A single arginine gives this site its character. It stands on a strand of the target with valine, isoleucine and leucine for neighbours, a positive charge in greasy surroundings, and any binder has to live with both. The target is a NUDIX domain-containing protein from Burkholderiales, and the sequence shown may be one domain of it.

Target: MTRMQSVVDVHVLFLNDQNECLFIQRANTGHRDGQYSLVAGHLEPGESIEACAIRESMEEAGVTIAPGTLDFALVMRRDSEQNRISFFLSCRSWEGVLTNMEPHKCSGFVWAKLDYPPAPTVDYVANALERIREGVQLADFKP

The binder is a minibinder of 68 residues.

Starting design: SNRNFDELTPEERRAHLDAFAEALADQGVDVAELDDPNSPIGKFLRAQEEQGASAEDLDSFRDIIRRQ

Modelled complex:
Amino acid sequence: MTRMQSVVDVHVLFLNDQNECLFIQRANTGHRDGQYSLVAGHLEPGESIEACAIRESMEEAGVTIAPGTLDFALVMRRDSEQNRISFFLSCRSWEGVLTNMEPHKCSGFVWAKLDYPPAPTVDYVANALERIREGVQLADFKP
Amino acid sequence: SNRNFDELTPEERRAHLDAFAEALADQGVDVAELDDPNSPIGKFLRAQEEQGASAEDLDSFRDIIRRQ
């Protein structure tokens, strides 16, 4: 019997001194273009959740995150057919200036409060932010 | 449906935790993270315990990942 391949991705909530979160606007990706999302990417084989978050933050936003400084916020199961598991980590400390390093896939960055995300925000991301504000740490999402 | 974790039965909670562990194992997550309480997975497991996950549920999560 063939088992469906699971997918794990990791999202980073950069939180500034005003408790705003960094959103990135998708462009030319083929999925949800024009919508706001977070710095994120797929877990690679042999990679820790923390290492994935650190790697994606450098690749997409050009910043360095020290190990041990990321906090857990939420784990969400959001596609029962593919068993997609999305981790959300928060980050309040980084080195460098958050810079759009992938302008061919991202049209810009914006800071916004978690309770007032930019419009439109990707549906599962918006749901995750609501769950995080509620103190929920484990969730399902079905569009 | 979109439900809060605290609305799940013990069996549903266990099934979700097992599914998360299976996805992590399938992707080859670094198992050393399980032993680091300051890692994101370590913090996740502590949060589940605080929300009422049983020791058996948490042991199952770790066992699934370690058997990879």

The arginine is the target's Arg77, with Val75, Ile85 and Leu138 around it. Phe72, Phe87 and Leu89 extend the apolar surface along the strands, and Ile49 adds to it from a helix. Polar groups such as Arg3, Ser6, Asp71 and Asp140 lie around them. The binder meets this surface mostly with helix 1 and helix 3.

All structures and outcomes here are computed, and none has been measured. Whether any of these designs really binds is unknown.

Q: The starting design is the current lead. What do two mutations do together, Ser1 to Pro in the first loop and Ile41 to Gln in helix 3?

A: The modelled interface deteriorates badly, and the starting design stays the lead. There, the binder's Ser1 only grazes the target's Asp140 and Lys142, while Ile41 rests against Ile49. Neither new residue is placed with any confidence, so the contacts cannot settle the cause. One plausible factor is that polar glutamine is a poor partner for apolar Ile49.

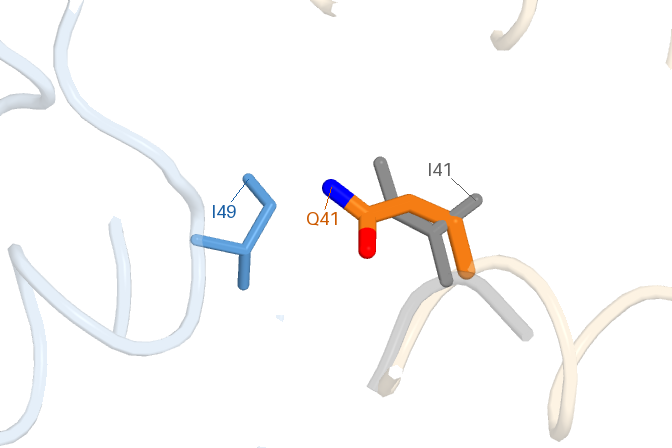
Close-up of Ile41 to Gln near the target's Ile49, with the old side chain gray, the new one orange and the target blue. The close-ups each come from a single predicted structure, whose polar contacts are dashed; the text goes by what most predictions agree on, which may be fewer bonds.

Q: Next come two mutations in helix 1, His16 to Leu and Gln27 to Ser. How does this variant compare?

A: It is far superior by the score, and both mutations are carried forward. His16 hydrogen-bonds to the target's Asp140. Leu16 gives that up and lies against Arg77, Leu138 and Asp140 instead. The side chain of Gln27 hydrogen-bonds to the backbone of Ser6 and touches Val8, and Ser27 keeps only the Val8 contact. The gain may come from leucine's apolar fit with Leu138, but the two mutations are not separated.

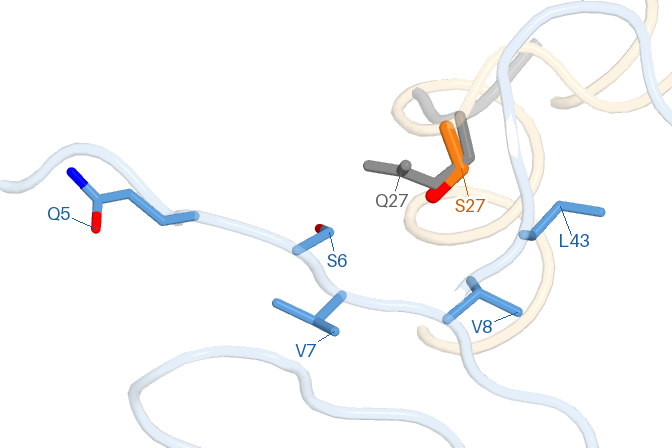
Close-up of Gln27 to Ser with the target's Gln5, Ser6, Val7, Val8 and Leu43.

Q: On this new lead, Glu22 to Gln in helix 1 is paired with Glu33 to Ile in helix 2. What follows?

A: The predicted effect is strongly negative, so the lead is unchanged. Glu22 makes only slight contact with the target's Ser6 and Asn83, and Gln22 no more than that with Arg3. Glu33 matters more in the lead: it sits against Ser48 and Ile49, and its side chain hydrogen-bonds to the backbone of Ile49. Ile33 holds no lasting contact, and the whole binder shifts. Isoleucine cannot make that hydrogen bond, which may be part of the cost.

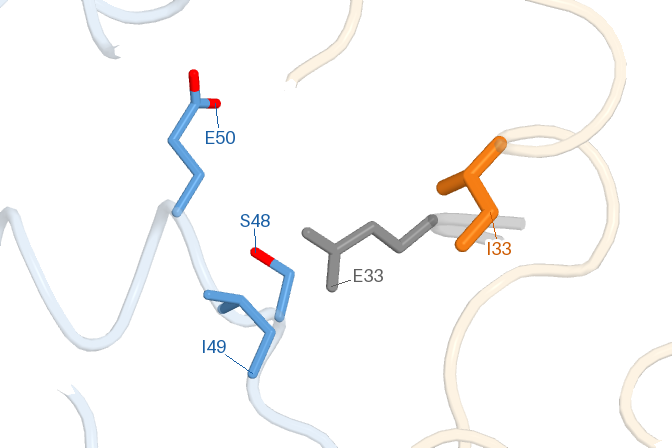
Close-up of Glu33 to Ile with the target's Ser48, Ile49 and Glu50.

Q: What if Leu24 in helix 1 and Glu33 in helix 2 both become Gln?

A: This variant is inferior by the score, and it is not kept. Leu24 lies against the target's Val8, Ile49 and Phe87, whereas Gln24 just skims Ile49 and Phe72. Gln33 finds no stable partner. The binder moves, and the backbone hydrogen bond from Ala19 to the target's Asn83 disappears, although the binder's Arg3 gains a salt bridge with Glu130. A polar side chain probably suits the apolar patch under position 24 less well than leucine does.

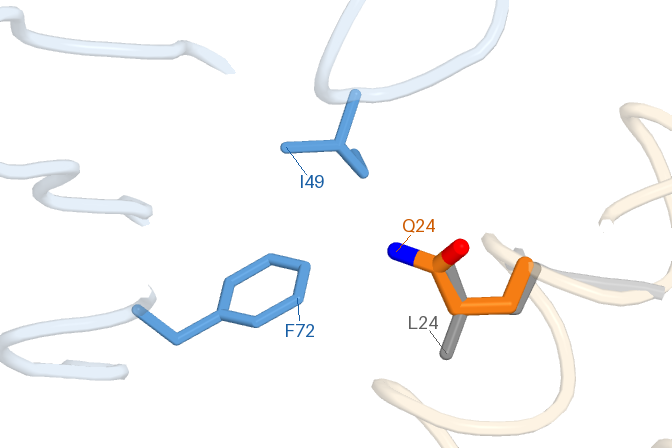
Close-up of Leu24 to Gln with the target's Ile49 and Phe72, the old binder laid onto the new pose.

Q: Ala23 in helix 1 becomes Phe, and Glu33 becomes Tyr. Is the larger pair of side chains helpful?

A: It is expected to reduce affinity greatly, and the lead stands. Ala23 is a small residue resting on the target's Ile85, and Glu33 has its contacts with Ser48 and Ile49. The model finds no dependable position for Phe23 or Tyr33, so no new contacts can be compared. Phenylalanine is much bulkier than alanine, and crowding near Ile85 is a reasonable guess.

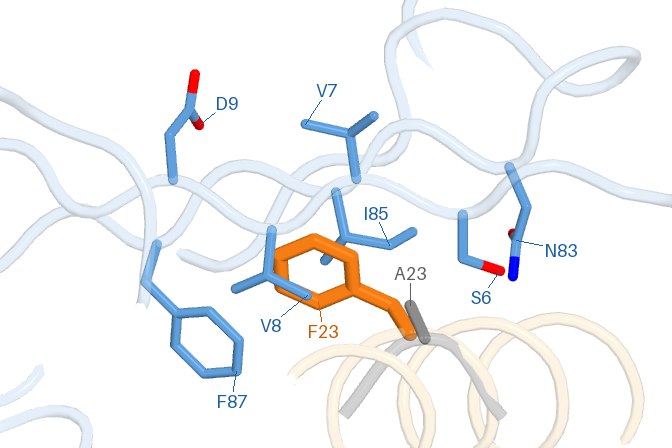
Close-up of Ala23 to Phe with the target's Ser6, Val7, Val8, Asp9, Asn83, Ile85 and Phe87, the variant laid onto the earlier design's pose.

Q: Now Glu33 becomes Met, and Ala47 in helix 3 becomes Glu. What is the result?

A: Predicted affinity decreases by a large margin, and neither mutation is adopted. Met33 has no enduring contact in place of Glu33's hold on Ser48 and Ile49. Ala47 hardly meets the target's Gln137, while Glu47 does lie against it. The binder shifts, Phe20 loses Arg77 and Ile85, and the binder's Glu12 ends up near Asp140. Two negative charges repel, so that new closeness may hurt, even though Glu12 also pairs with Lys142.

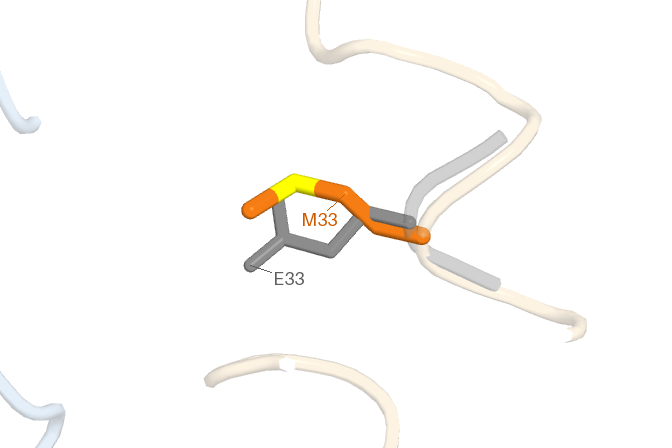
Close-up of Glu33 to Met, the old binder laid onto the new pose, with no target residue close enough to be drawn.

Q: Two helix 1 residues change at once, Phe20 to His and Ala23 to Pro. How does the variant fare?

A: The modelled interface becomes much worse, and the lead is retained. Yet the direct contacts look similar. Phe20 covers the target's Val75, Met76, Arg77, Ile85 and Leu138, and His20 loses only Met76 from that list. Pro23 still touches Ile85, as Ala23 does. The contacts explain little here. Proline tends to disturb a helix, which may matter more than what either side chain touches.

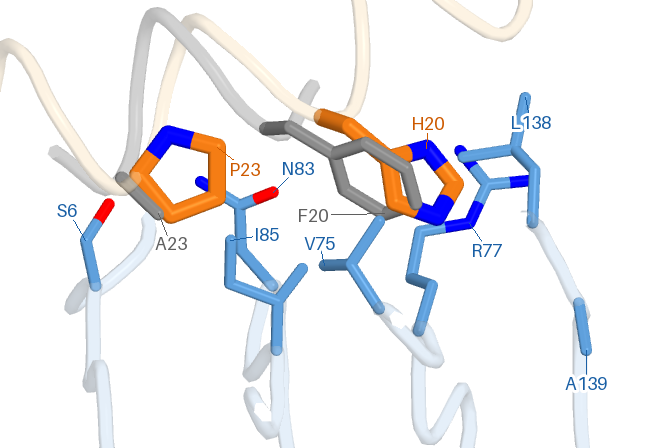
Close-up of Phe20 to His and Ala23 to Pro with the target's Ser6, Val75, Arg77, Asn83, Ile85, Leu138 and Ala139.

Q: Leu16 becomes Phe and Ser27 becomes Gly, both in helix 1. Does this move the prediction?

A: Hardly at all: the variant scores level with the current lead, which stays. Phe16 covers the target's Val75, Arg77, Leu138 and Ala139, trading away Asp140. Gly27 leaves Val8 and lightly meets the loop from Leu43 to Gly46. Phe20 swaps Arg77 and Leu138 for Phe87. The bigger ring at position 16 may push Phe20 aside, so that gains and losses roughly cancel.

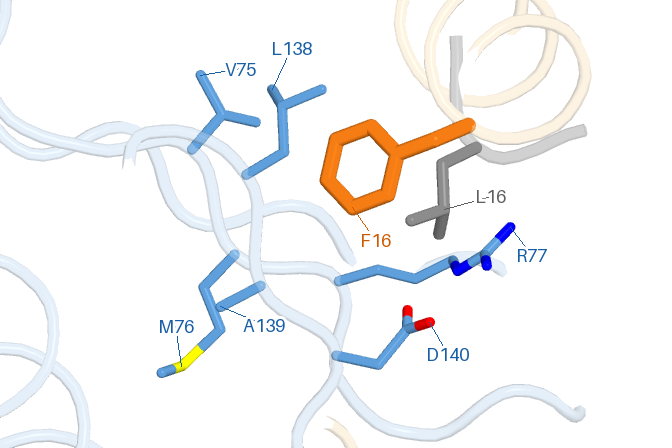
Close-up of Leu16 to Phe with the target's Val75, Met76, Arg77, Leu138, Ala139 and Asp140.

Q: Phe20 in helix 1 becomes Gln, and Val29 in the following loop becomes Ala. What does the model say?

A: It is far inferior by the score, and the lead does not change. Gln20 keeps the target's Val75 and Ile85 but loses Met76, Arg77 and Leu138. Val29 rests on Leu43, and the smaller Ala29 has only faint contact with Leu43 and Glu47. Glutamine is polar and brings no ring to an apolar surface, a likely reason for the drop, though Ala29 may contribute.

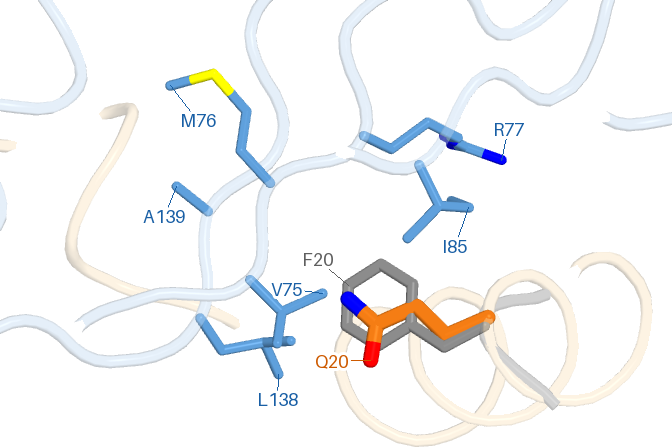
Close-up of Phe20 to Gln with the target's Val75, Met76, Arg77, Ile85, Leu138 and Ala139.

Q: Phe5 in the first loop becomes Asp, and Glu33 becomes Trp. What happens?

A: A strongly negative effect is predicted, and both mutations are dropped. Phe5 lies against the target's Glu134 and Val136, but Asp5 holds on to nothing. Trp33 meets only the edge of Glu50. The binder shifts, losing the backbone hydrogen bond from Ala19 to Asn83 and the contact between Leu24 and Val8. Placing a negative charge where Phe5 sits beside Glu134 is unlikely to help, but Trp33 may be just as much to blame.

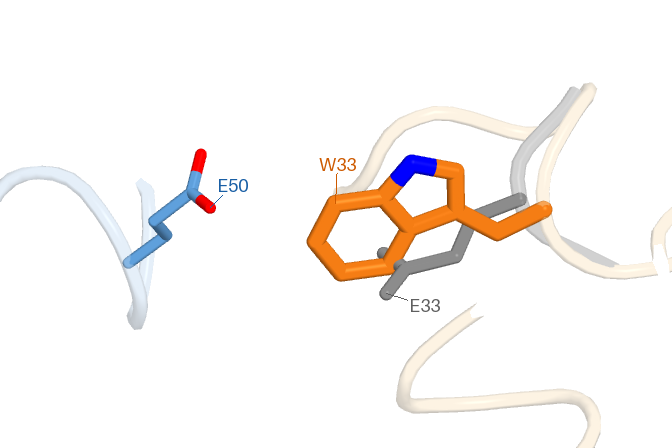
Close-up of Glu33 to Trp with the target's Glu50, the old binder laid onto the new pose.

Q: Phe20 in helix 1 becomes Val, and Pro40 at the start of helix 3 becomes Met. Where does this lead?

A: Predicted affinity increases by a large step, and both mutations join the lead. Val20 gives up the target's Met76, Arg77 and Leu138, keeps Val75 and Ile85, and adds Phe87. Pro40 touches Ile49, Glu50 and Leu89, while Met40 covers Ile49, Leu70, Phe72 and Leu89. Asp26 also gains a side-chain hydrogen bond to the backbone of Ser6, though Leu24 and Ser27 both lose Val8. Methionine's long apolar side chain probably suits this greasy patch, but the share owed to each mutation is unknown.

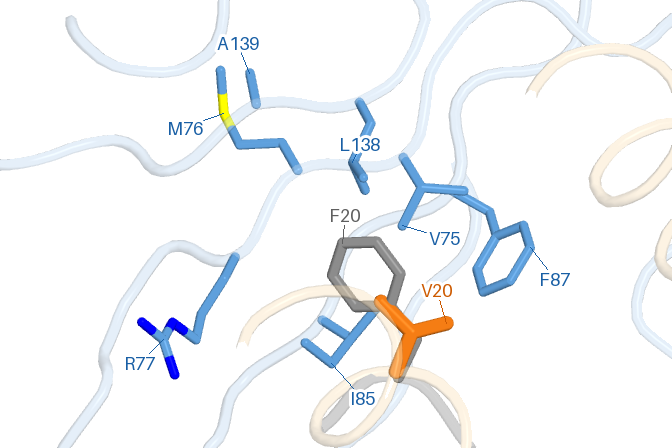
Close-up of Phe20 to Val with the target's Val75, Met76, Arg77, Ile85, Phe87, Leu138 and Ala139.

Q: With that lead in place, Glu33 becomes Gln and Gln48 in helix 3 becomes Leu. Better or worse?

A: Worse: the variant is expected to reduce affinity, and the lead holds. Glu33 now has just a marginal contact with the target's Ser48, and Gln33 has none that lasts. Leu48 lies against Leu138 exactly as Gln48 does. Elsewhere, Asp26 loses its hydrogen bonds to Ser6, and Leu8 loses Leu138. Those losses may account for the drop, but they cannot be assigned to one mutation.

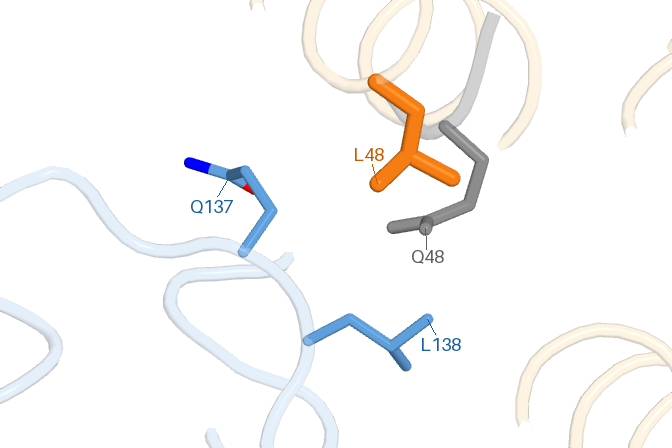
Close-up of Gln48 to Leu with the target's Gln137 and Leu138.

Q: What do Phe5 to Tyr, in the first loop, and Lys43 to Gln, in helix 3, do together?

A: The score barely moves, so the lead is kept. Phe5 now rests on the target's Arg131, and Tyr5 has no durable contact. The side chain of Lys43 hydrogen-bonds to the backbone of Leu70 and forms a salt bridge with Asp71. Gln43 is neutral, so the salt bridge goes, but its side chain bonds to the backbone of Phe72 and lies against that residue. This exchange may be close to even.

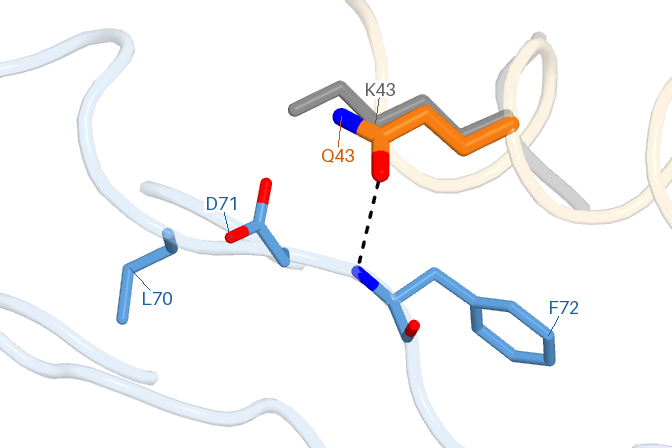
Close-up of Lys43 to Gln with the target's Leu70, Asp71 and Phe72.

Q: Two helix 3 residues change, Met40 to Trp and Phe44 to Met. How does the model rate the swap?

A: The modelled interface deteriorates severely, and the lead survives. Trp40 trades the target's Leu70 for Phe87 while keeping Ile49, Phe72 and Leu89. Phe44 touches Phe72, Val75 and Leu138, but Met44 reaches only Phe72. The salt bridge between Lys43 and Asp71 and the backbone hydrogen bond from Ala19 to Asn83 are lost too. Tryptophan's bulk may disturb the fit, but the loss of Phe44's ring is an equally open explanation.

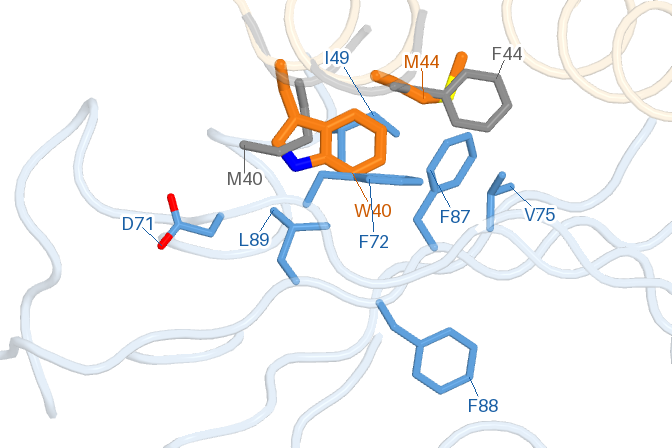
Close-up of Met40 to Trp and Phe44 to Met with the target's Ile49, Asp71, Phe72, Val75, Phe87, Phe88 and Leu89.

Q: Phe5 becomes Tyr again, this time with Gly28 to Gln in the loop after helix 1. What changes?

A: Almost nothing in the predicted affinity, and the lead remains. Tyr5 makes faint contact with the target's Asn127 and Arg131. Gln28 is equally light on Pro45 and Gly46, where Gly28 only grazes Gly46. The binder's Asp6 moves against Arg131, and their opposite charges may offset the weaker contact from position 5.

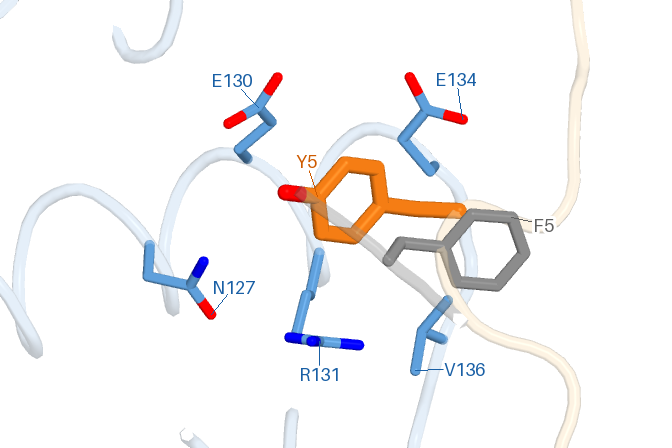
Close-up of Phe5 to Tyr with the target's Asn127, Glu130, Arg131, Glu134 and Val136.

Q: In helix 3, Ile41 becomes Leu and Gln48 becomes Met. What is the outcome?

A: The variant is rated on a par with the lead, which is not replaced. Ile41 has no steady partner in this lead, and Leu41 just grazes the target's Ile49. Met48 keeps Leu138 and adds Gln137. In the first loop, Asn2 gains a hydrogen bond to Asn127, while Phe5 loses Arg131 and Leu8 loses Leu138. Both mutations exchange one mainly apolar or uncharged side chain for another, which fits a small effect.

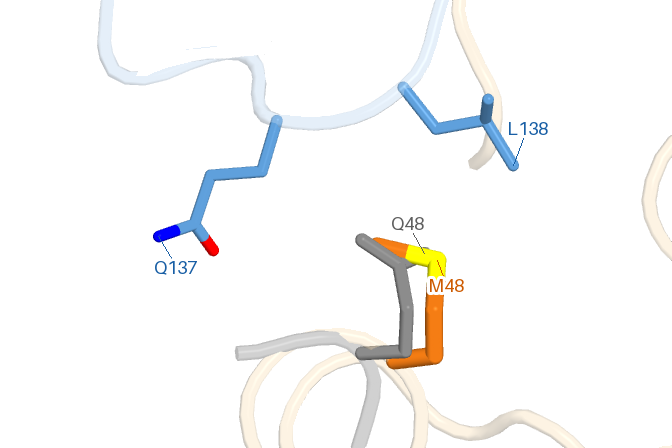
Close-up of Gln48 to Met with the target's Gln137 and Leu138.

Q: Phe5 to Tyr returns with Ala19 to Ser in helix 1. Does the added hydroxyl help?

A: No clear change is predicted, and the lead stays. Ser19 keeps the backbone hydrogen bond to the target's Asn83 and adds a hydrogen bond to Arg77. Tyr5 touches Arg131 more weakly than Phe5 does. The extra bond may simply replace interactions with water, leaving little net gain.

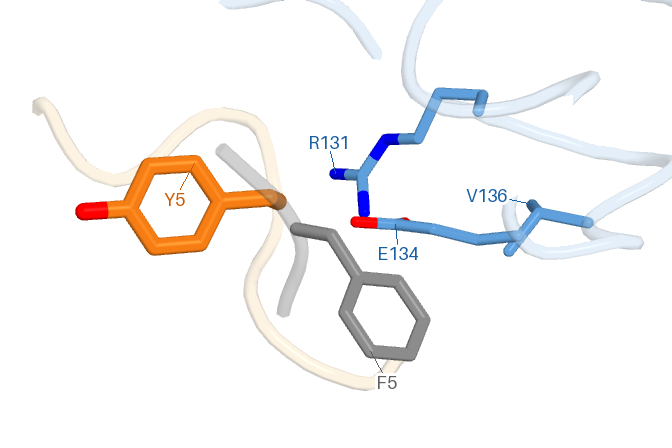
Close-up of Phe5 to Tyr with the target's Arg131, Glu134 and Val136.

Q: Finally, Ala19 to Ser is paired with Arg3 to Lys in the binder's first loop. How does it score?

A: About the same as the lead, which therefore stands. Neither Arg3 nor Lys3 of the binder has a lasting contact, and both carry a positive charge, so a small effect is unsurprising. Ser19 again bonds to the target's Arg77 and keeps the backbone bond to Asn83. Phe5 loses Arg131, and Asp26 loses its bond to the backbone of Ser6.

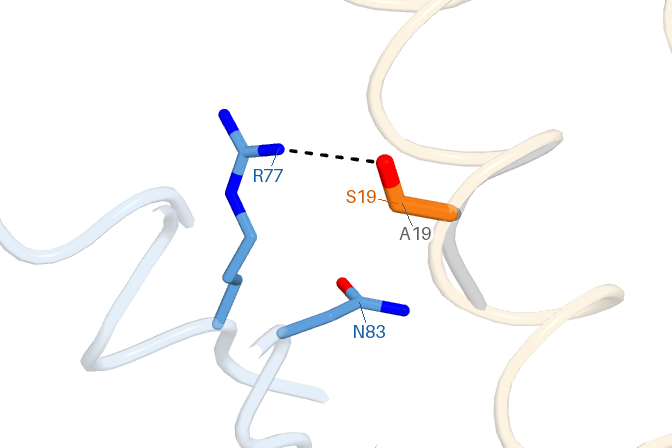
Close-up of Ala19 to Ser with the target's Arg77 and Asn83.

Q: Which design is best overall?

A: It is the lead carrying His16 to Leu, Gln27 to Ser, Phe20 to Val and Pro40 to Met, and it is predicted to be far superior to the starting design.

Final design: SNRNFDELTPEERRALLDAVAEALADSGVDVAELDDPNSMIGKFLRAQEEQGASAEDLDSFRDIIRRQ

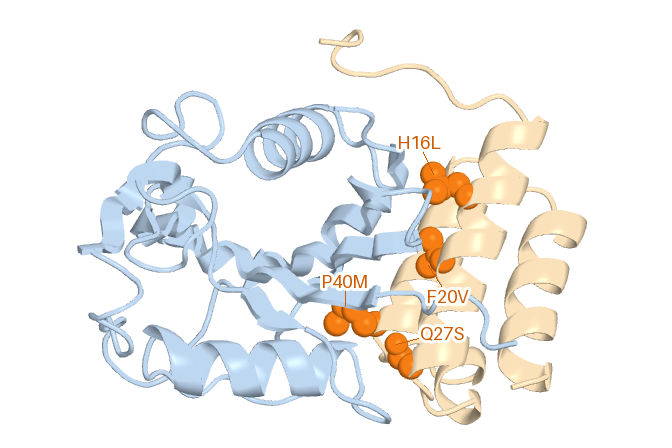
The whole final complex, with the target pale blue, the binder pale orange and the side chains that differ from the start as orange spheres.

Q: What does this target want from a binder?

A: The predictions favor an apolar core on helices 1 and 3. Positions 16, 20 and 24 face the strands. Leucine serves at 16, where phenylalanine scores level. Valine serves at 20, where histidine and glutamine appear only in much poorer variants. Leucine is the safer choice at 24. At 23, small alanine is favored over phenylalanine or proline. At 40, methionine sits in the best design, and 44 keeps its phenylalanine. Because the mutations came in pairs, each of these preferences is tentative.

Around that core, polar groups suit the rim. Asp26 pairs with the target's Arg3 and Ser6, though it was never varied. Lys43 reaches Asp71, but glutamine there costs nothing clear. Glu33 deserves care: every variant that replaces it scores worse, always with a second mutation present, and its contact in the final lead is slight. Positions 5 and 19 look tolerant, since tyrosine at 5 and serine at 19 leave the score about level.

What the predictions advise against is polar side chains over the apolar strands, proline within helix 1, and bulk at position 23. A new hydrogen bond is no guarantee of a better score, as Ser19 shows.